# Designing a minibinder for a Colletotrichum DRBM protein

A tryptophan offers its broad, flat ring from one strand of our target, a DRBM domain-containing protein from the fungus Colletotrichum. Around it lie more strands, with a mix of greasy, polar and charged side chains.

The target sequence, possibly one domain of the full protein: MSASSYNSQAGTWQERLKDACREANIHPPVFQIVSDRRGGRTAWSSRVTVHGRTLSARFWYDGKNINNAKEDAAEMALNYLTGSNPSWSGSYKST

The starting design, a 93-residue minibinder: ARQQQQQQNDDLEDIRILQQQQQENLRAIRQHPGNPEAVKQYQSYNQYIQQFIRAIQSGGPPPPPPPPAPADDRWWRRADDDDDDDDDELLLD

A model of the two together, with the target as the first chain:
Amino acid sequence: MSASSYNSQAGTWQERLKDACREANIHPPVFQIVSDRRGGRTAWSSRVTVHGRTLSARFWYDGKNINNAKEDAAEMALNYLTGSNPSWSGSYKST
Amino acid sequence: ARQQQQQQNDDLEDIRILQQQQQENLRAIRQHPGNPEAVKQYQSYNQYIQQFIRAIQSGGPPPPPPPPAPADDRWWRRADDDDDDDDDELLLD
């Protein structure tokens, strides 16, 4: 029974973004984490630079959720790329 | 005194996060050696991280936070519980 289809891609907006940049023949994405230490508790977020543009995650996260910050930023960047080229969003063709 | 210990624990956790990011950046450089601009960006970012870690360890001034907090949206703490919108809409009914 090989039904363990754990989508390792399920939390992989970052991998999909890397693949989209390669398919578009542009520089791979560069992720940065950012922090805000105001108020005594560090809040973390992420931004990613794609094709000369920097896109930011929508939310700030605790440090234990920093990977969610990167996924958030990657989702925003992938949405940016698919808005510029709908064929990158995969199969949502106008058939 | 107890609050100082909690601050030290928070600082150690921040350093651990930053060190983990440095290792991820080094892996990214190895996976994309044909892109010198990305390599330069990762290297500059690792230098920034190193300065951040030193500031935490020595109590020096931290580097300035470059990203602006969302100006009017105070929803930055929406994820203080843990992303409970896990996308049950996976079924998207």

That tryptophan is the target's W44. The binder's first helix lies against it and nearby R37, while its second helix follows the target strand from V30 to S35. Every structure and binding outcome here is computed, and nothing has been measured. Each round changes the best design so far, called the parent.

1. What does D82->E do at a binder loop position with no lasting hold on the target? Predicted binding is about the same, and the parent stays. The binder settles a little differently, but the longer acid finds no partner either.

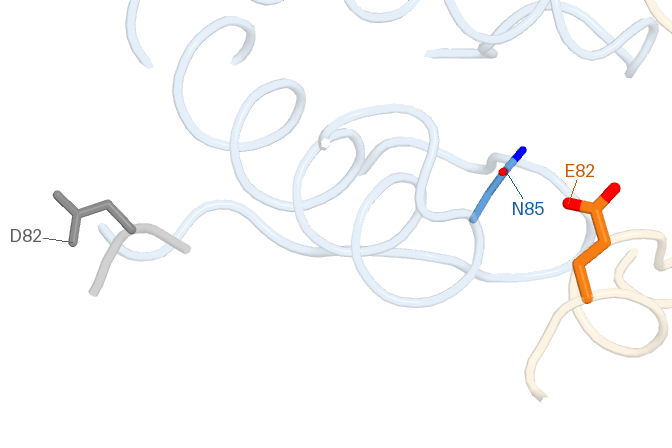
D82->E near target N85, with the old binder overlaid on the new pose, the old side chain gray, the new one orange and target residues blue. Throughout, dashed lines are the polar contacts of just the one model drawn; the text follows the consensus of the predictions, so the two can differ.

2. How does Q41->I/I49->Y fare in the second helix, where Q41 rests on target V30 and I49 has no steady partner? The pair is predicted to stabilize the complex and becomes the parent. I41 makes no lasting contact, but Y49 leans on target I33 and hydrogen bonds to its backbone, a bond that binder Y45 gives up. Tyrosine's reach and hydroxyl plausibly suit this strand, though the two changes are not tested apart.

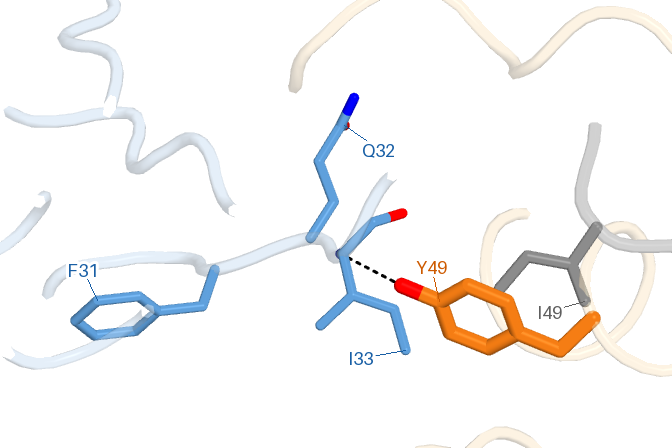
I49->Y beside target F31, Q32 and I33.

3. Does R78->N matter, given that this loop arginine does not engage the target? The predicted complex is about as stable as before, so the change is dropped. The asparagine is just as unattached.

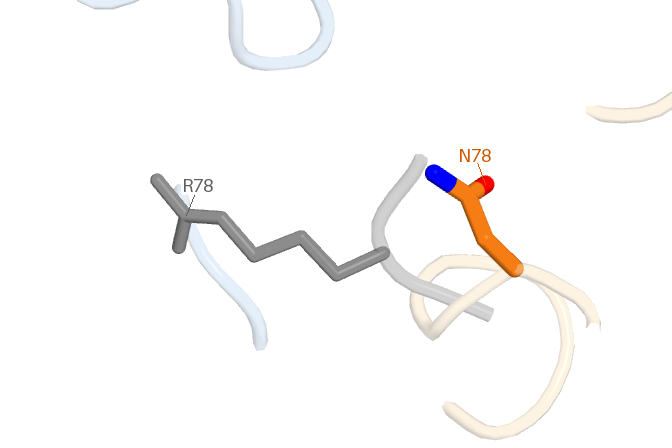
R78->N, with the old binder overlaid on the new pose and no target residue close enough to draw.

4. What comes of D14->H/Y45->H/D72->Y? D14 forms a salt bridge with target R37, hydrogen bonds to T42 and touches W44; Y45 meets target V30 and hydrogen bonds to Q32; D72 is free. This variant is predicted to bind more weakly and is set aside. H14 keeps only W44, H45 touches Q32 and bonds to the target's F31 backbone, and Y72 finds nothing. Binder I17 also leaves W44, so the loss may be spread across both helices.

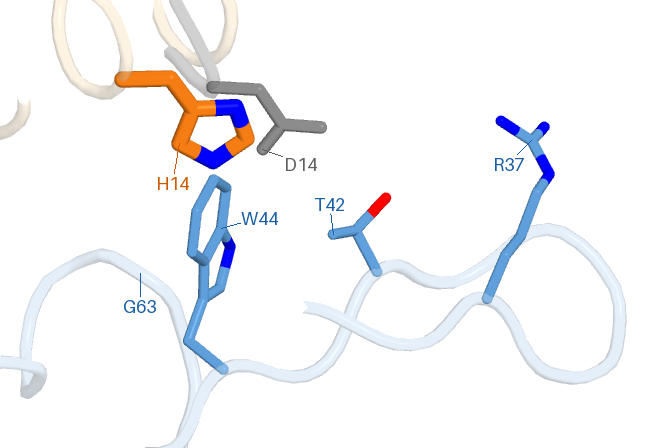
D14->H among target R37, T42, W44 and G63.

5. What happens with A69->Q, in a loop where the alanine touches target T49? The design is predicted to bind more tightly and takes over as parent. Q69 hydrogen bonds through its own backbone to target T54, while binder Q7 reaches target G40 and binder N25 bonds to target Q32. The benefit may come from this repositioning more than from the glutamine side chain.

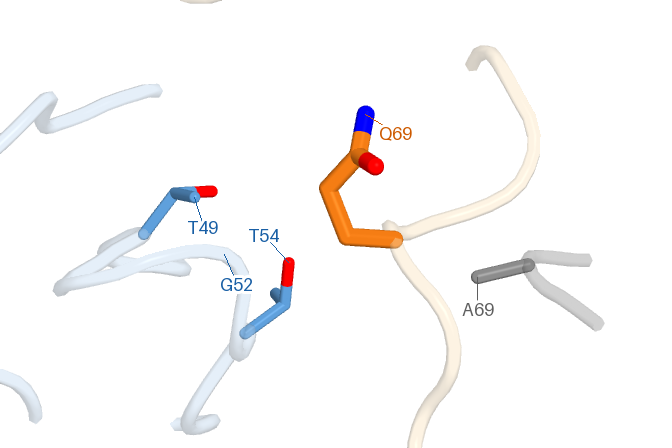
A69->Q near target T49, G52 and T54, with the old binder overlaid on the new pose.

6. Does D84->E make a difference at a loop position out of touch with the target? Predicted stability holds level, and the parent is kept. E84 also has no partner, and binder I41 slips off target V30 at no evident cost.

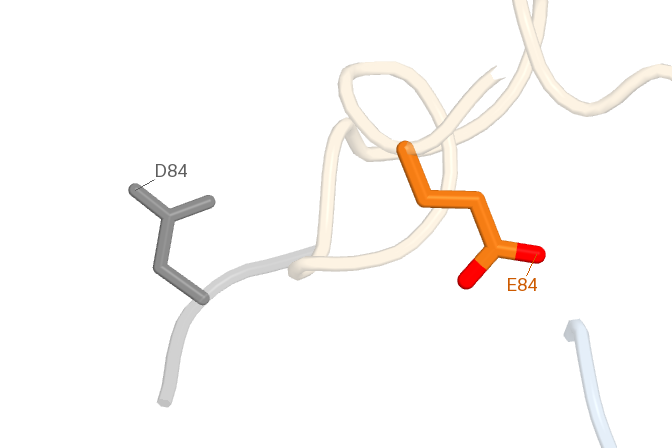
D84->E, with the old binder overlaid on the new pose and no target residue within drawing range.

7. How about N25->Y/Y42->F/W76->Y? N25 hydrogen bonds to target Q32, Y42 sits against target V30, and W76 has no regular contact. Together they are predicted to destabilize the complex, and none is kept. Y25 moves to target F31, touching it and bonding to its backbone, while F42 and Y76 are unengaged. Binder Y49 also loses its bond to Q32. Weaker pairing with that glutamine is one possible cause, but no single change can be blamed.

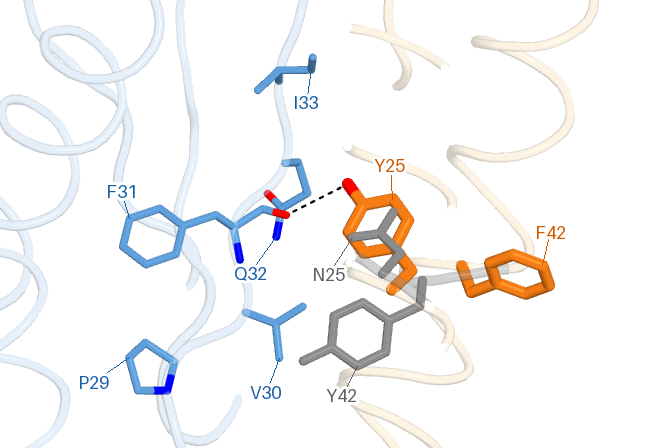
N25->Y/Y42->F along target P29, V30, F31, Q32 and I33.

8. What follows from Y45->R/W75->D, when Y45 lies against target Q32 and hydrogen bonds to R47, and W75 is currently free? Predicted binding is much weaker, so the parent stands. R45 bonds to Q32 and the target's I33 backbone, and D75 contacts nothing. The bond to R47 is gone, as are binder Q7's hold on target G40 and binder N25's on Q32. A positive charge near target R47 may be unwelcome, although the lost tryptophan could also contribute.

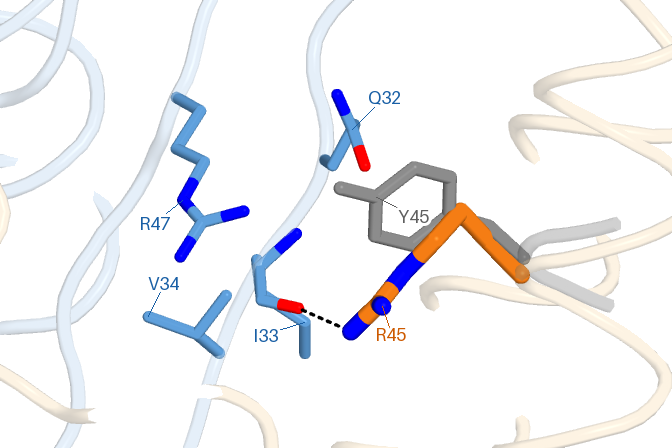
Y45->R beside target Q32, I33, V34 and R47.

9. What does D11->Q do to a residue that forms a salt bridge with target R37? The prediction is essentially unchanged, and D11 stays. Q11 only grazes R37, and binder D14 loses its bridge to it too. These charge pairs may be worth less than they look, as is common where water competes for them.

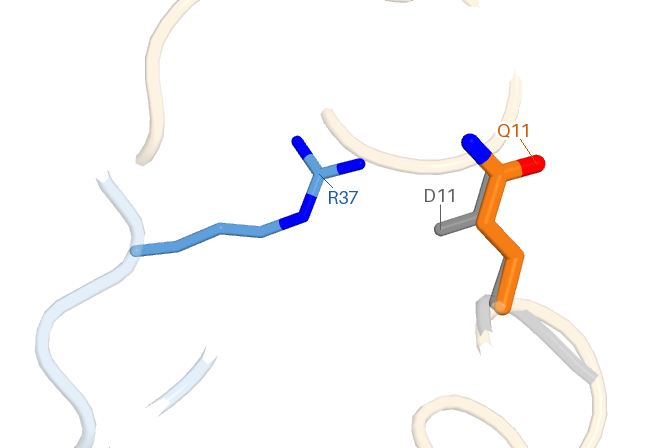
D11->Q next to target R37.

10. How does I41->Y play out, now that the isoleucine touches target V30, Q32 and T49? It is predicted to stabilize the complex, giving a new parent. Y41 keeps V30 and Q32, and as the binder adjusts, its H32 bonds to target H27 and its F52 reaches target D36. A flat ring may seat the helix better on this strand.

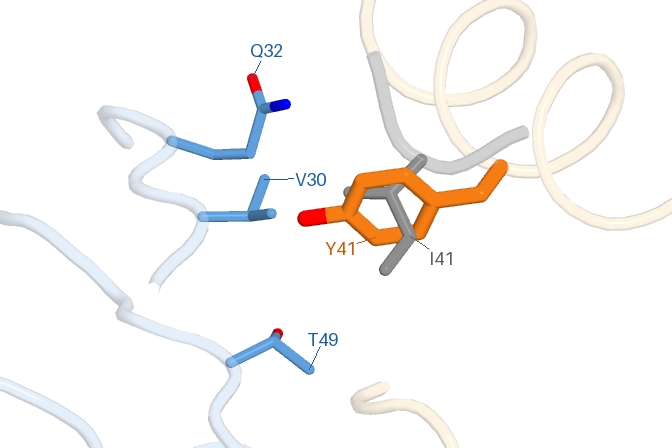
I41->Y with target V30, Q32 and T49.

11. Does D82->Y, an aromatic in place of an unattached loop acid, alter anything? Predicted binding hardly moves, and the parent remains. Y82 brushes target H27 while binder H32 and W76 lose their packing against it, which may amount to an even trade.

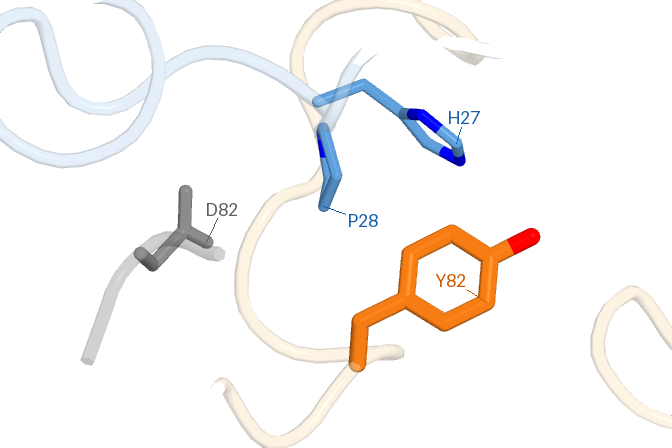
D82->Y near target H27 and P28, with the old binder overlaid on the new pose.

12. What does D84->E do in this newer parent, where D84 still touches nothing on the target? Again the predicted effect is neutral, and the change is left behind. The glutamate makes no steady contact either.

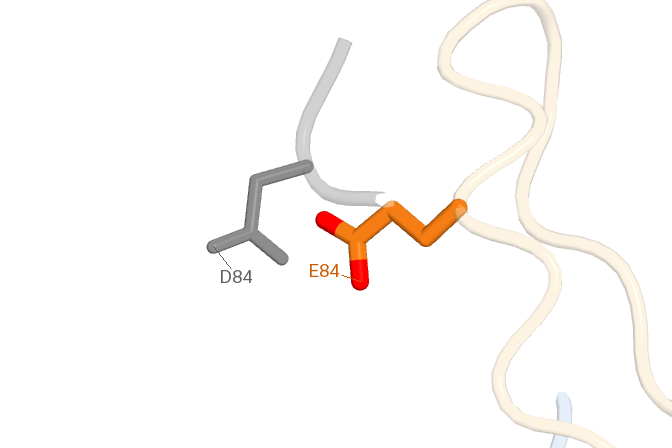
D84->E in the newer parent, with the old binder overlaid on the new pose and no target residue near enough to show.

13. What happens when Y41->L replaces the ring resting on target V30 and Q32? The complex is predicted to be strongly destabilized, so tyrosine stays. L41 holds neither residue, and the binder shifts, breaking the bonds from its Q7 to target G40 and its N25 to target Q32. Since isoleucine also trails tyrosine here, greasiness alone seems insufficient, and ring shape or reach probably matters.

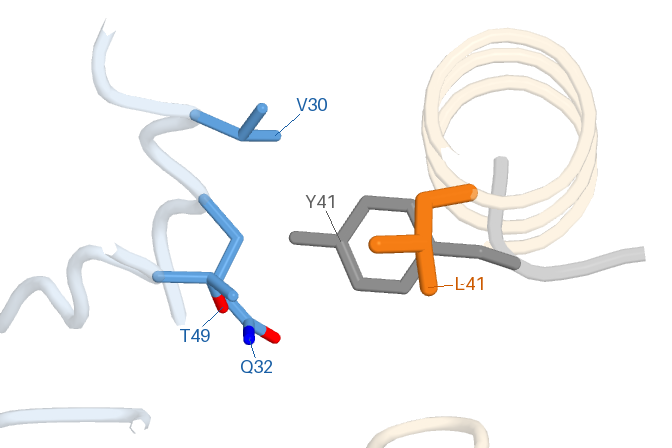
Y41->L with target V30, Q32 and T49.

14. How does Q21->L fare in the first helix, where the glutamine lies against target I33? This design is predicted to bind more tightly and becomes the parent. L21 touches the same isoleucine. The glutamine had already lost its hydrogen bond to target K70 in round 10, so leucine probably replaces an unsatisfied amide with a better hydrophobic match.

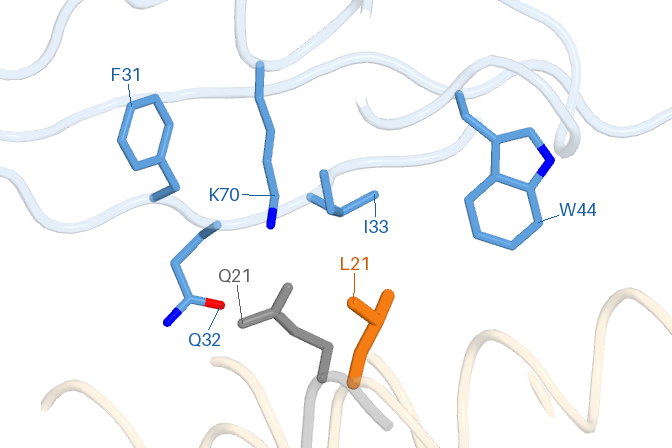
Q21->L among target F31, Q32, I33, W44 and K70.

15. What comes of N9->R/L18->F/D82->Y, where only L18 has a steady partner, target W44? The trio is predicted to stabilize the complex and is carried forward. F18 covers both W44 and target S35, R9 stays free, and Y82 skims target H27. Because D82->Y alone was neutral earlier, a larger ring against the tryptophan is the likeliest explanation, though it is not isolated.

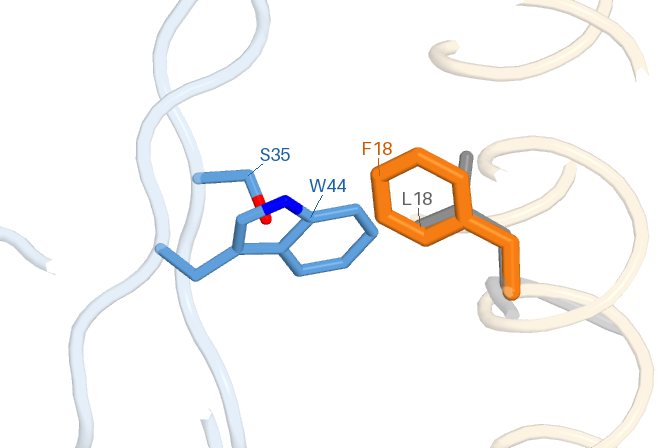
L18->F against target S35 and W44.

16. And F52->I/P68->D? F52 spreads across target S35, D36, R37 and T42, while P68 lightly meets target R47 and T54. The variant is predicted to bind far more weakly and is discarded. I52 touches only target W44, and D68 forms a salt bridge with R47, but binder Q7 and D11 lose target G40 and R37. The new bridge apparently cannot offset losing the ring's coverage, the proline's stiffness, or both.

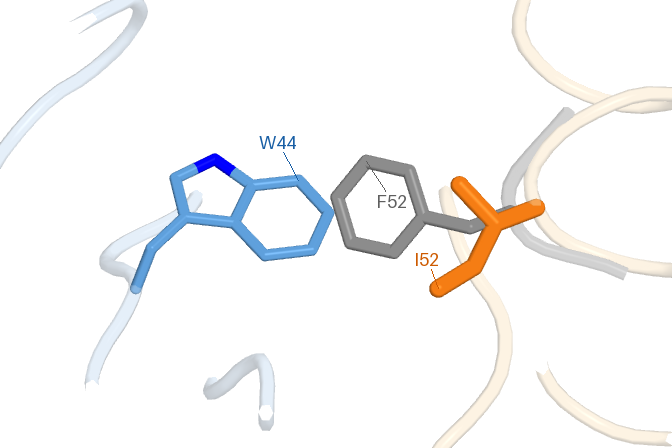
F52->I near target W44, with the old binder overlaid on the new pose.

The best design overall comes from round 15. It carries N9->R/L18->F/Q21->L/Q41->Y/I49->Y/A69->Q/D82->Y, has a confidently modelled interface, and is predicted to bind far more tightly than the start.

Its sequence: ARQQQQQQRDDLEDIRIFQQLQQENLRAIRQHPGNPEAVKYYQSYNQYYQQFIRAIQSGGPPPPPPPPQPADDRWWRRADDYDDDDDDELLLD

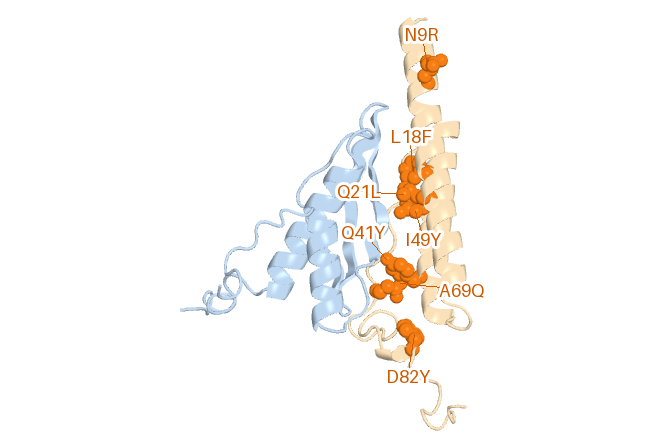
The whole final complex, with the target pale blue, the binder pale orange and the side chains that differ from the start as orange spheres.

So what does this target want? The predictions favor aromatic side chains along the binder's second helix: Y41 over target V30 and Q32, Y45 by Q32 and R47, Y49 at Q32 and I33, and F52 across S35 to R37. Tyrosine at 41 has the most direct support, since the others change only in combinations. On the first helix, they favor leucine at 21 against target I33 and probably phenylalanine at 18 against W44. Polar partners frame this core, with binder Q7 at target G40, D14 at T42 and R37, and N25 at Q32. Glutamine at 69 is favored too, although it keeps no steady contact in the final model.

The predictions argue against swapping the ring at binder position 41 for an aliphatic side chain and, more tentatively, against giving up the rings at 45 and 52. They offer little reward for adjusting loop positions 78, 82 and 84, and suggest that a salt bridge is a poor substitute for well-matched packing on these strands.